A proline in a loop, set between a cysteine and a glycine, is the most distinctive residue of this site on a GNAT family acetyltransferase from Eubacteriales. The rest of the site mixes aromatic, polar and charged side chains, and the binder is a 91-residue minibinder. All structures here are predicted, and every binding outcome is computed from them rather than measured.

Target sequence: MKIEYRKAETEDAEMLVNIYNASFYSDYRRFGACPGYGKTIEMMEASIRDNPKYIILCDNKPVGCVSCKMQEMRVYEITCLCIVPEYQGKGIGTQAVRFVKTLYEDWEKITLVTPVDKKENVKFYTEKCGFRIVSTETDGNVELARFVLEKQISTAE

Starting binder: GVEKELNKLLKEYFKLSKEKREKIYKEVKAELEKRGFHPKANFGGAGFMKEDVADFYLVNGIKALLKERPGKQQEILEIFEKYLEEIKKEN

Folding the sequences together gives this model.
């Protein structure tokens, strides 16, 4: 299984709408609404312009997306990480987080938010990716946890 | 009708920069709340999704109000159009 990343262009909008809809449908059902589900092509074109996005390819098949941006110097936020259901649970999400580290070599912190009630994500980020929860916030009817990953300085020798 | 008019406004809205769209969201939200419109906004818990939150709340908030307040649909659309036209003049 070969995983690759390609930077999205506006011409990729329809493909990304399909990836997002497939990836976020269960969240839409659980929470009543989800920013990732139900985008029009126009909304996705704007999203691509506003957020650097990388299409996740598994054996040349588009199966997901990771997007991230600088929040401040040496601090980057993963604004979206999604994988279509068929390809979930295969380590692709963990590899995408590692890809973000290589994309921004100067990183000291990587952050993200996820609902506290989405226990599978909480477990994934803490146990598989090494994030810790640093705060919670409420957005509408949803409680979000903020996660931080800090770069570890290894001792050579 | 209402859907066609909203779609026309959204086409113009999404041509704008992110900064201008966020300003429209803030102004439309404030005006709607001042007039007693309180759109129900559900921030879906997409865990991996922090993108486009202002666009999401604006679009879903307006759609919810148009459904919830059929006697006020034109007033709601006029508020959106007002701030869309104001931002276009800032260039």

In the starting model, a binder loop lays Met49 against that proline, target Pro35, while the nearby Glu51 and Asp52 pair with target Lys53 and Lys39. The binder's three helices add contacts through residues including Phe14, Arg21 and Phe56. Each round mutates the parent sequence, meaning the best binder so far.

Round 1 puts histidine in place of Gly47 and glutamate in place of Asp52. In this variant, predicted recognition of the target is poorer. His47 gains a hydrogen bond to target Asp139, and Glu52 keeps the aspartate's links to target Lys39, Ser47 and Asn51. The contacts do not explain the decline, and neither mutation is kept.

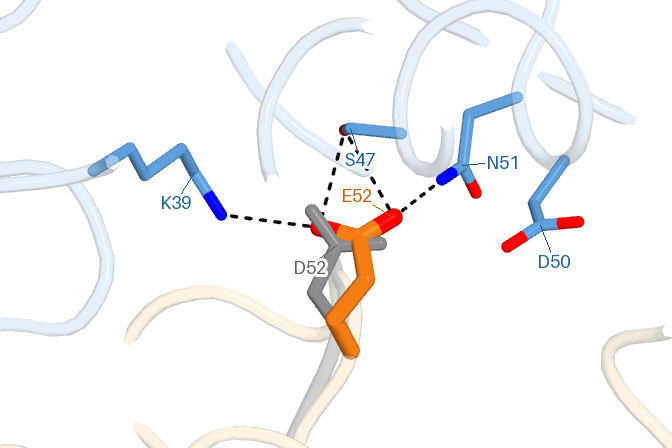
Glutamate in place of Asp52 is shown with target Lys39, Ser47, Asp50 and Asn51, with the old side chain gray, the new one orange and target residues blue. These views use one predicted model apiece and draw its polar contacts as dashes; a bond that most other predictions lack is treated as absent in the text.

Round 2 puts lysine in place of Glu27 and arginine in place of Lys50. The substitutions enhance predicted affinity for the target. Position 27, in the second helix, has no lasting target contact either way. In the loop, Arg50 retains the lysine's contacts with target Val113 and Glu137, adding a salt bridge to target Glu77 and a backbone hydrogen bond to target Thr79. Its broader charged group may help span the acidic residues, although neither mutation is tested alone. Both enter the parent sequence.

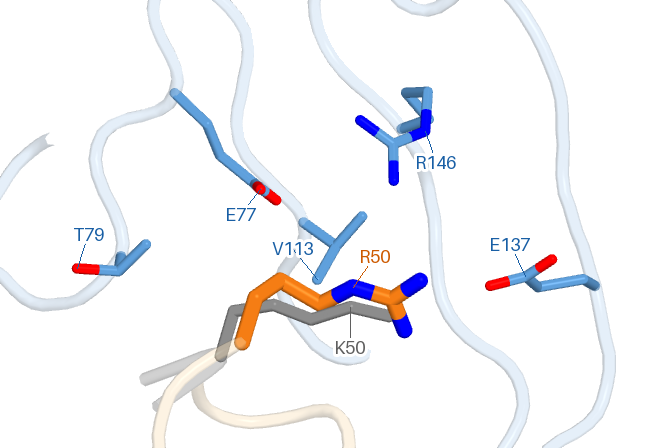
Arginine in place of Lys50 is shown with target Glu77, Thr79, Val113 and Glu137.

In round 3, with alanine in place of Arg50 and isoleucine in place of Glu51, the binder is expected to bind far less tightly. Ala50 loses the arginine's contacts, and the binder shifts on the target. Nonpolar Ile51 cannot reproduce the glutamate's salt bridge to target Lys53 or its hydrogen bonds to target Tyr20, Ser67 and Thr79, which probably contributes.

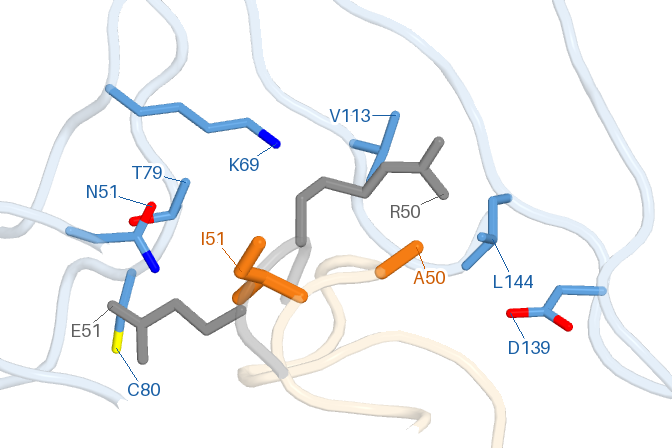
Alanine in place of Arg50 and isoleucine in place of Glu51 are shown with target Asn51, Thr79 and Val113.

In the round 4 model, leucine in place of Phe14 and tryptophan in place of Gly45 appear to leave the binder no better or worse at binding the target. Leu14, in the first helix, still rests on target Met43. Trp45 covers target Asp27, Phe31 and Ala33 through Pro35, where glycine offers little contact. Binder Arg50 meanwhile loses its salt bridge to target Glu77, so gains and losses may cancel. The parent sequence stands.

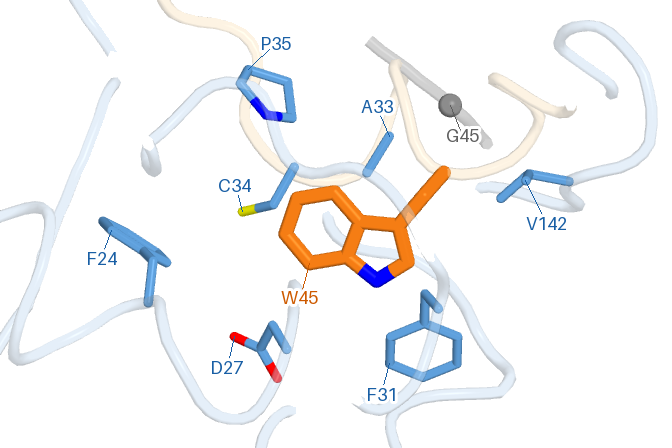
Tryptophan in place of Gly45 is shown with target Asp27, Phe31, Cys34 and Pro35.

Round 5 puts aspartate in place of Asn7, alanine in place of Gly44 and leucine in place of Ala54. In this variant, modelled recognition of the target is better. Helical positions 7 and 54 make no stable target contact before or after, and loop position 44 only grazes the surface. Elsewhere, binder Lys11 and Phe14 gain contact with target Glu42, and binder Leu16 forms a backbone hydrogen bond to target Arg49. The benefit may be indirect and cannot be assigned to one mutation. All three are carried forward.

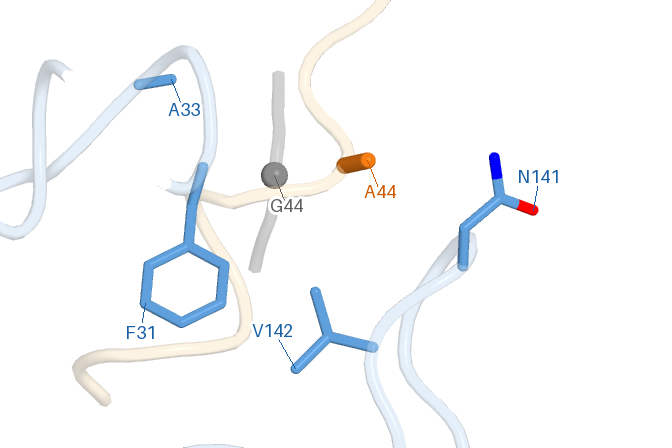
Alanine in place of Gly44 is shown with target Phe31, Ala33, Asn141 and Val142.

Round 6 puts tryptophan in place of Phe14, lysine in place of Asn42 and tyrosine in place of Met49. The substitutions reduce computed affinity for the target. Positions 14 and 42 keep their contacts. Tyr49 reaches target Leu81 and Leu112 and hydrogen-bonds to target Tyr125, but gives up the methionine's contact with target Pro35 and Gly36. The flexible methionine may fit this surface better than a rigid ring.

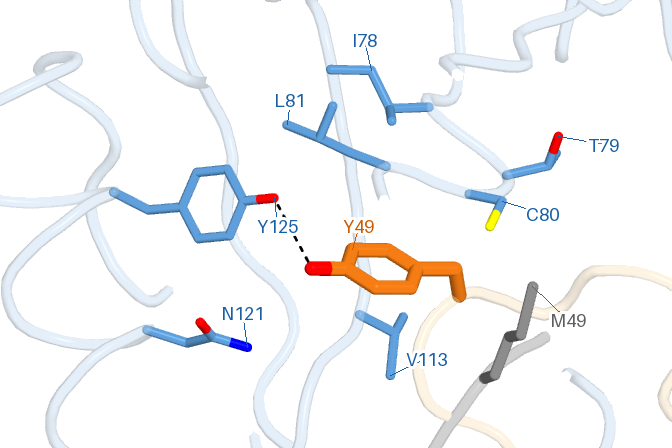
Tyrosine in place of Met49 is shown with target Cys80, Leu81 and Tyr125, with the old binder overlaid on the new pose.

In round 7, with tyrosine in place of Arg21, alanine in place of Phe48 and tyrosine in place of Phe56, the binder is expected to bind much less tightly. Tyr21 trades a salt bridge with target Asp50 for a hydrogen bond. Ala48, in the loop, loses the ring's packing against target Asp27, Phe31, Cys34 and Pro115, whereas Tyr56 preserves the contacts at its position. The binder repositions, and both the missing charge and the missing ring are plausible causes.

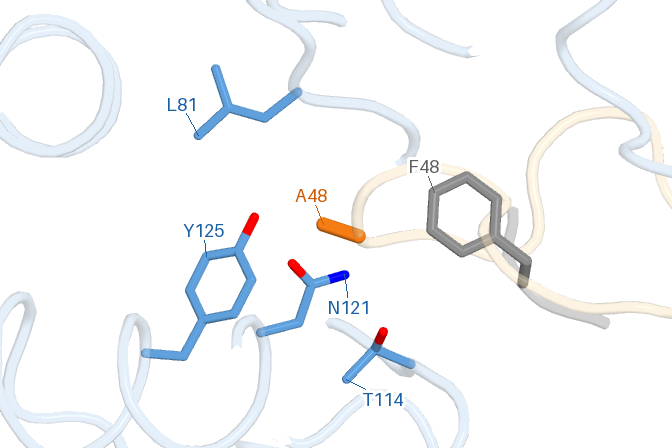
Alanine in place of Phe48 is shown with target Leu81, Thr114, Asn121 and Tyr125, with the old binder overlaid on the new pose.

In the round 8 model, tyrosine in place of Arg21 and phenylalanine in place of Tyr57 appear to leave the binder far worse at binding the target. The salt bridge from the second helix to target Asp50 again disappears. Phe57, in the third helix, touches target Asp139 but lacks the hydroxyl to hydrogen-bond with it. Depriving both target aspartates of these partners probably accounts for the drop.

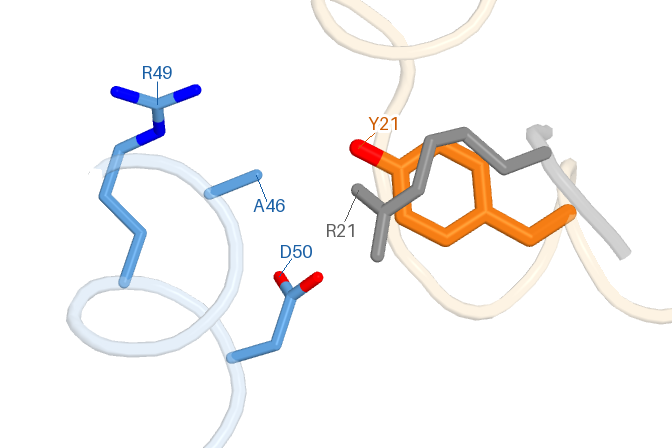
Tyrosine in place of Arg21 is shown with target Ala46, Arg49 and Asp50.

Round 9 puts arginine in place of Gly47, proline in place of Glu51 and glutamate in place of Asp52. In this variant, predicted recognition of the target is far poorer. Arg47 stays peripheral, Pro51 loses the glutamate's polar network, and Glu52 keeps only its hydrogen bond to target Asn51. The binder also moves, perhaps because proline restricts the loop's backbone.

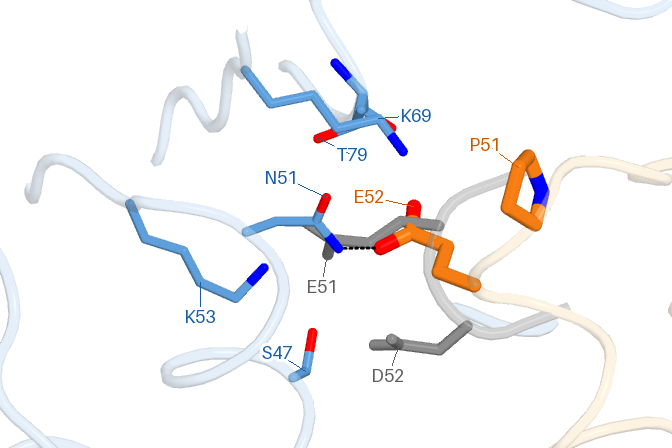
Proline in place of Glu51 and glutamate in place of Asp52 are shown with target Asn51, Lys53 and Lys69, with the old binder overlaid on the new pose.

Round 10 puts alanine in place of Asn42 and serine in place of Asp52. The substitutions sharply reduce predicted affinity for the target. Ala42 loses only a glancing contact with target Asn141. Ser52, shorter and uncharged, forfeits the salt bridge to target Lys39 and the hydrogen bonds to target Ser47 and Asn51, making it the likelier cause.

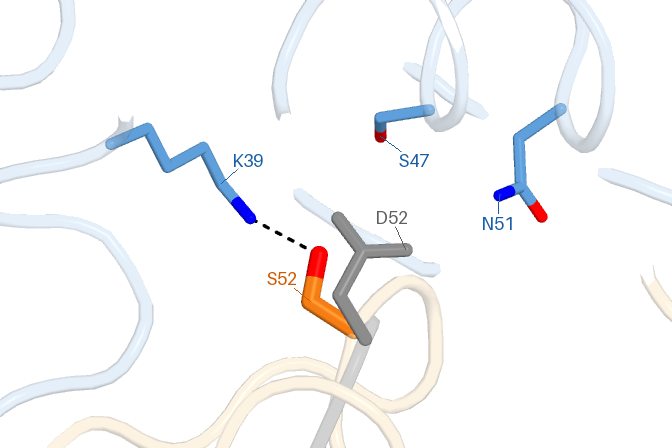
Serine in place of Asp52 is shown with target Lys39, Ser47 and Asn51.

In round 11, with lysine in place of Phe14 and leucine in place of both Gly45 and Asp52, the binder is expected to bind far less tightly. Its placement is too uncertain for new contacts to be read. Removing the ring that lies on target Met43 and the charge that pairs with target Lys39 may both contribute.

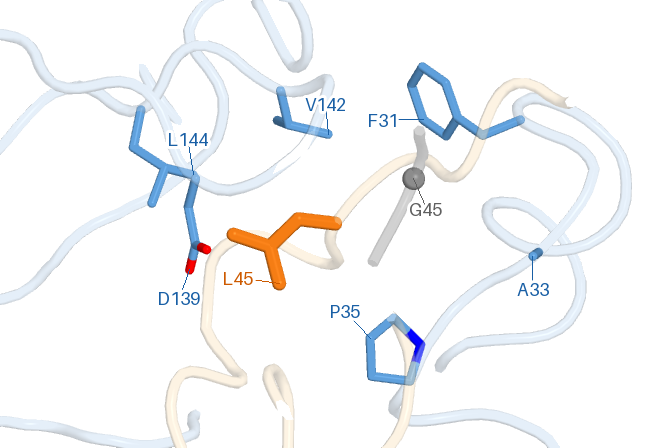
Leucine in place of Gly45 is shown with target Phe31, Ala33 and Pro35.

In the round 12 model, alanine in place of Pro39, proline in place of Val53 and phenylalanine in place of Tyr57 appear to leave the binder worse at binding the target. Binder positions 39 and 53 have little or no target contact either way, while Phe57 again lacks the hydrogen bond to target Asp139. That loss may matter, as may the backbone effects of removing and adding proline.

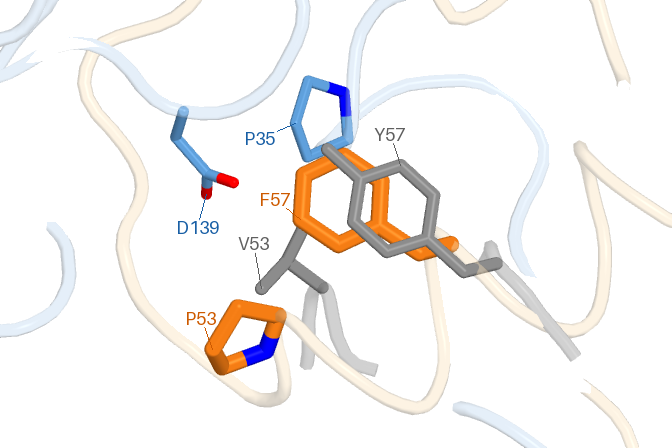
Proline in place of Val53 and phenylalanine in place of Tyr57 are shown with target Pro35 and Asp139.

Round 13 puts aspartate in place of Glu51 and methionine in place of Phe56. In this variant, computed recognition of the target is much poorer. Asp51 still bonds with target Lys53 and Tyr20 but no longer hydrogen-bonds to target Ser67 or Thr79, suggesting that reach matters as well as charge. Met56 touches only target Pro35, where the ring also covers target Ala33 and Cys34. Either loss could be responsible.

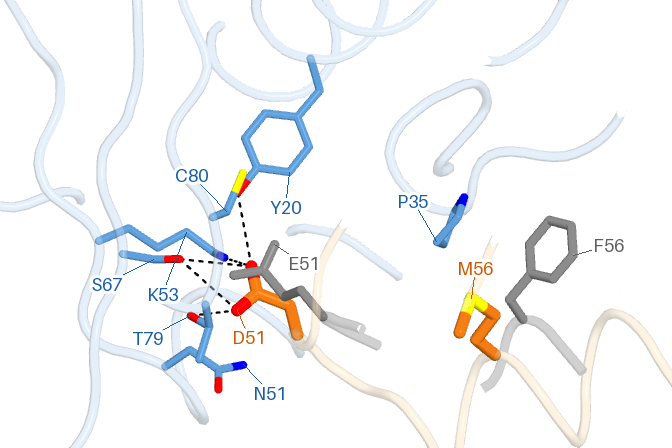
Aspartate in place of Glu51 and methionine in place of Phe56 are shown with target Tyr20, Pro35, Lys53, Ser67 and Thr79.

Round 14 puts tyrosine in place of Gly45, threonine in place of Ala46 and methionine in place of Glu51. The substitutions greatly reduce modelled affinity for the target. Tyr45 settles against target Pro35, Pro115 and Val142, and Thr46 leaves target Pro35 to hydrogen-bond with target Asp139. Met51 exchanges the polar network for contact with target Phe24 and Cys80. The added packing apparently cannot make up for the carboxylate.

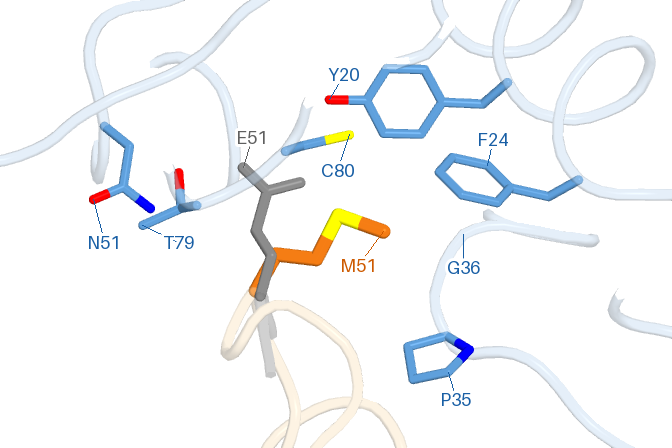
Methionine in place of Glu51 is shown with target Tyr20, Phe24, Thr79 and Cys80.

In round 15, with proline in place of Ala46 and alanine in place of Asp52, the binder is expected to bind much less tightly. Pro46 meets target Phe31 instead of Pro35. Ala52 cannot form the aspartate's salt bridge or hydrogen bonds, and binder Glu51 loses its hold on target Thr79. The resemblance to round 10 implicates position 52.

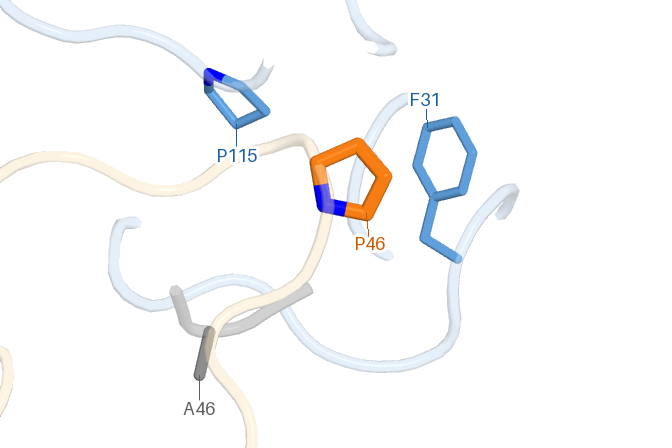
Proline in place of Ala46 is shown with target Phe31 and Pro115, with the old binder overlaid on the new pose.

In the round 16 model, aspartate in place of Met49, alanine in place of Arg50 and phenylalanine in place of Tyr57 appear to leave the binder worse at binding the target. Asp49 loses target Pro35 and Gly36 and sets a charge against nonpolar target Phe24 and Cys80, which is probably unfavorable. Ala50 only brushes target Val113, and Phe57 disengages from target Asp139, so the cost may be shared.

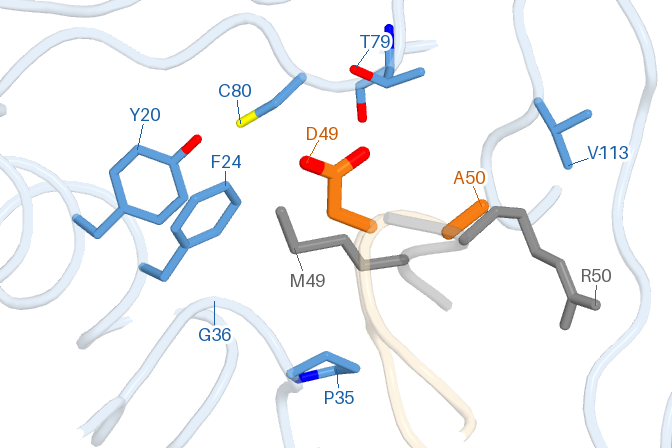
Aspartate in place of Met49 and alanine in place of Arg50 are shown with target Phe24, Pro35, Cys80 and Val113.

Round 17 puts arginine in place of Met49, aspartate in place of Arg50 and tryptophan in place of Phe56. In this variant, predicted recognition of the target is poorer. Binder Arg49 leaves the methionine's patch for target Val113, while binder Asp50 turns from that valine to target Pro35 and Lys39. Trp56 loses target Cys34. A new salt bridge to the lysine seems insufficient to offset the lost packing.

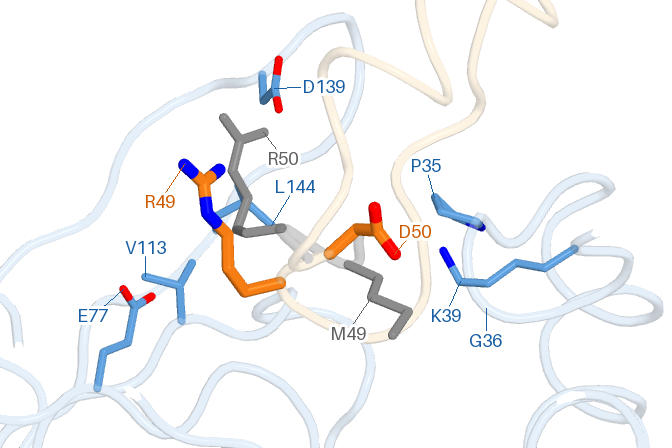
Arginine in place of Met49 and aspartate in place of Arg50 are shown with target Pro35, Lys39 and Val113.

The best design is the parent sequence from round 5, which is predicted to bind better than the start. It carries aspartate in place of Asn7, lysine in place of Glu27, alanine in place of Gly44, arginine in place of Lys50 and leucine in place of Ala54.

Final binder: GVEKELDKLLKEYFKLSKEKREKIYKKVKAELEKRGFHPKANFAGAGFMREDVLDFYLVNGIKALLKERPGKQQEILEIFEKYLEEIKKEN

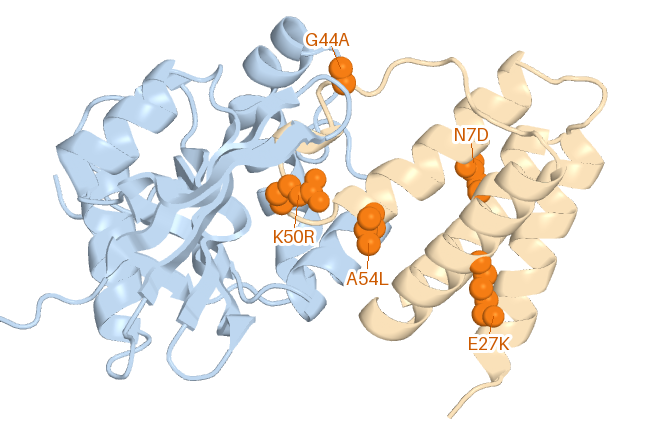
The final complex is shown with the target pale blue, the binder pale orange and the side chains that differ from the start as orange spheres.

The predictions favor a binder loop that presents an acidic pair beside a hydrophobic pair, though each position's role is inferred from combined mutations. Glutamate at 51 has the charge and length for target Lys53, Tyr20, Ser67 and Thr79, and aspartate at 52 suits target Lys39, Ser47 and Asn51. An aromatic ring at 48 and a flexible nonpolar chain at 49 cover the surface around target Phe31, Phe24 and Pro35, with arginine favored at 50. From the helices, the models favor phenylalanine at 56 on the target's proline loop, a positive charge at 21 for target Asp50, a tyrosine hydroxyl at 57 for target Asp139, and a hydrophobic residue at 14 against target Met43. They argue against neutralizing or resizing either loop acid, placing a charge at 49, or trading established polar bonds for extra packing.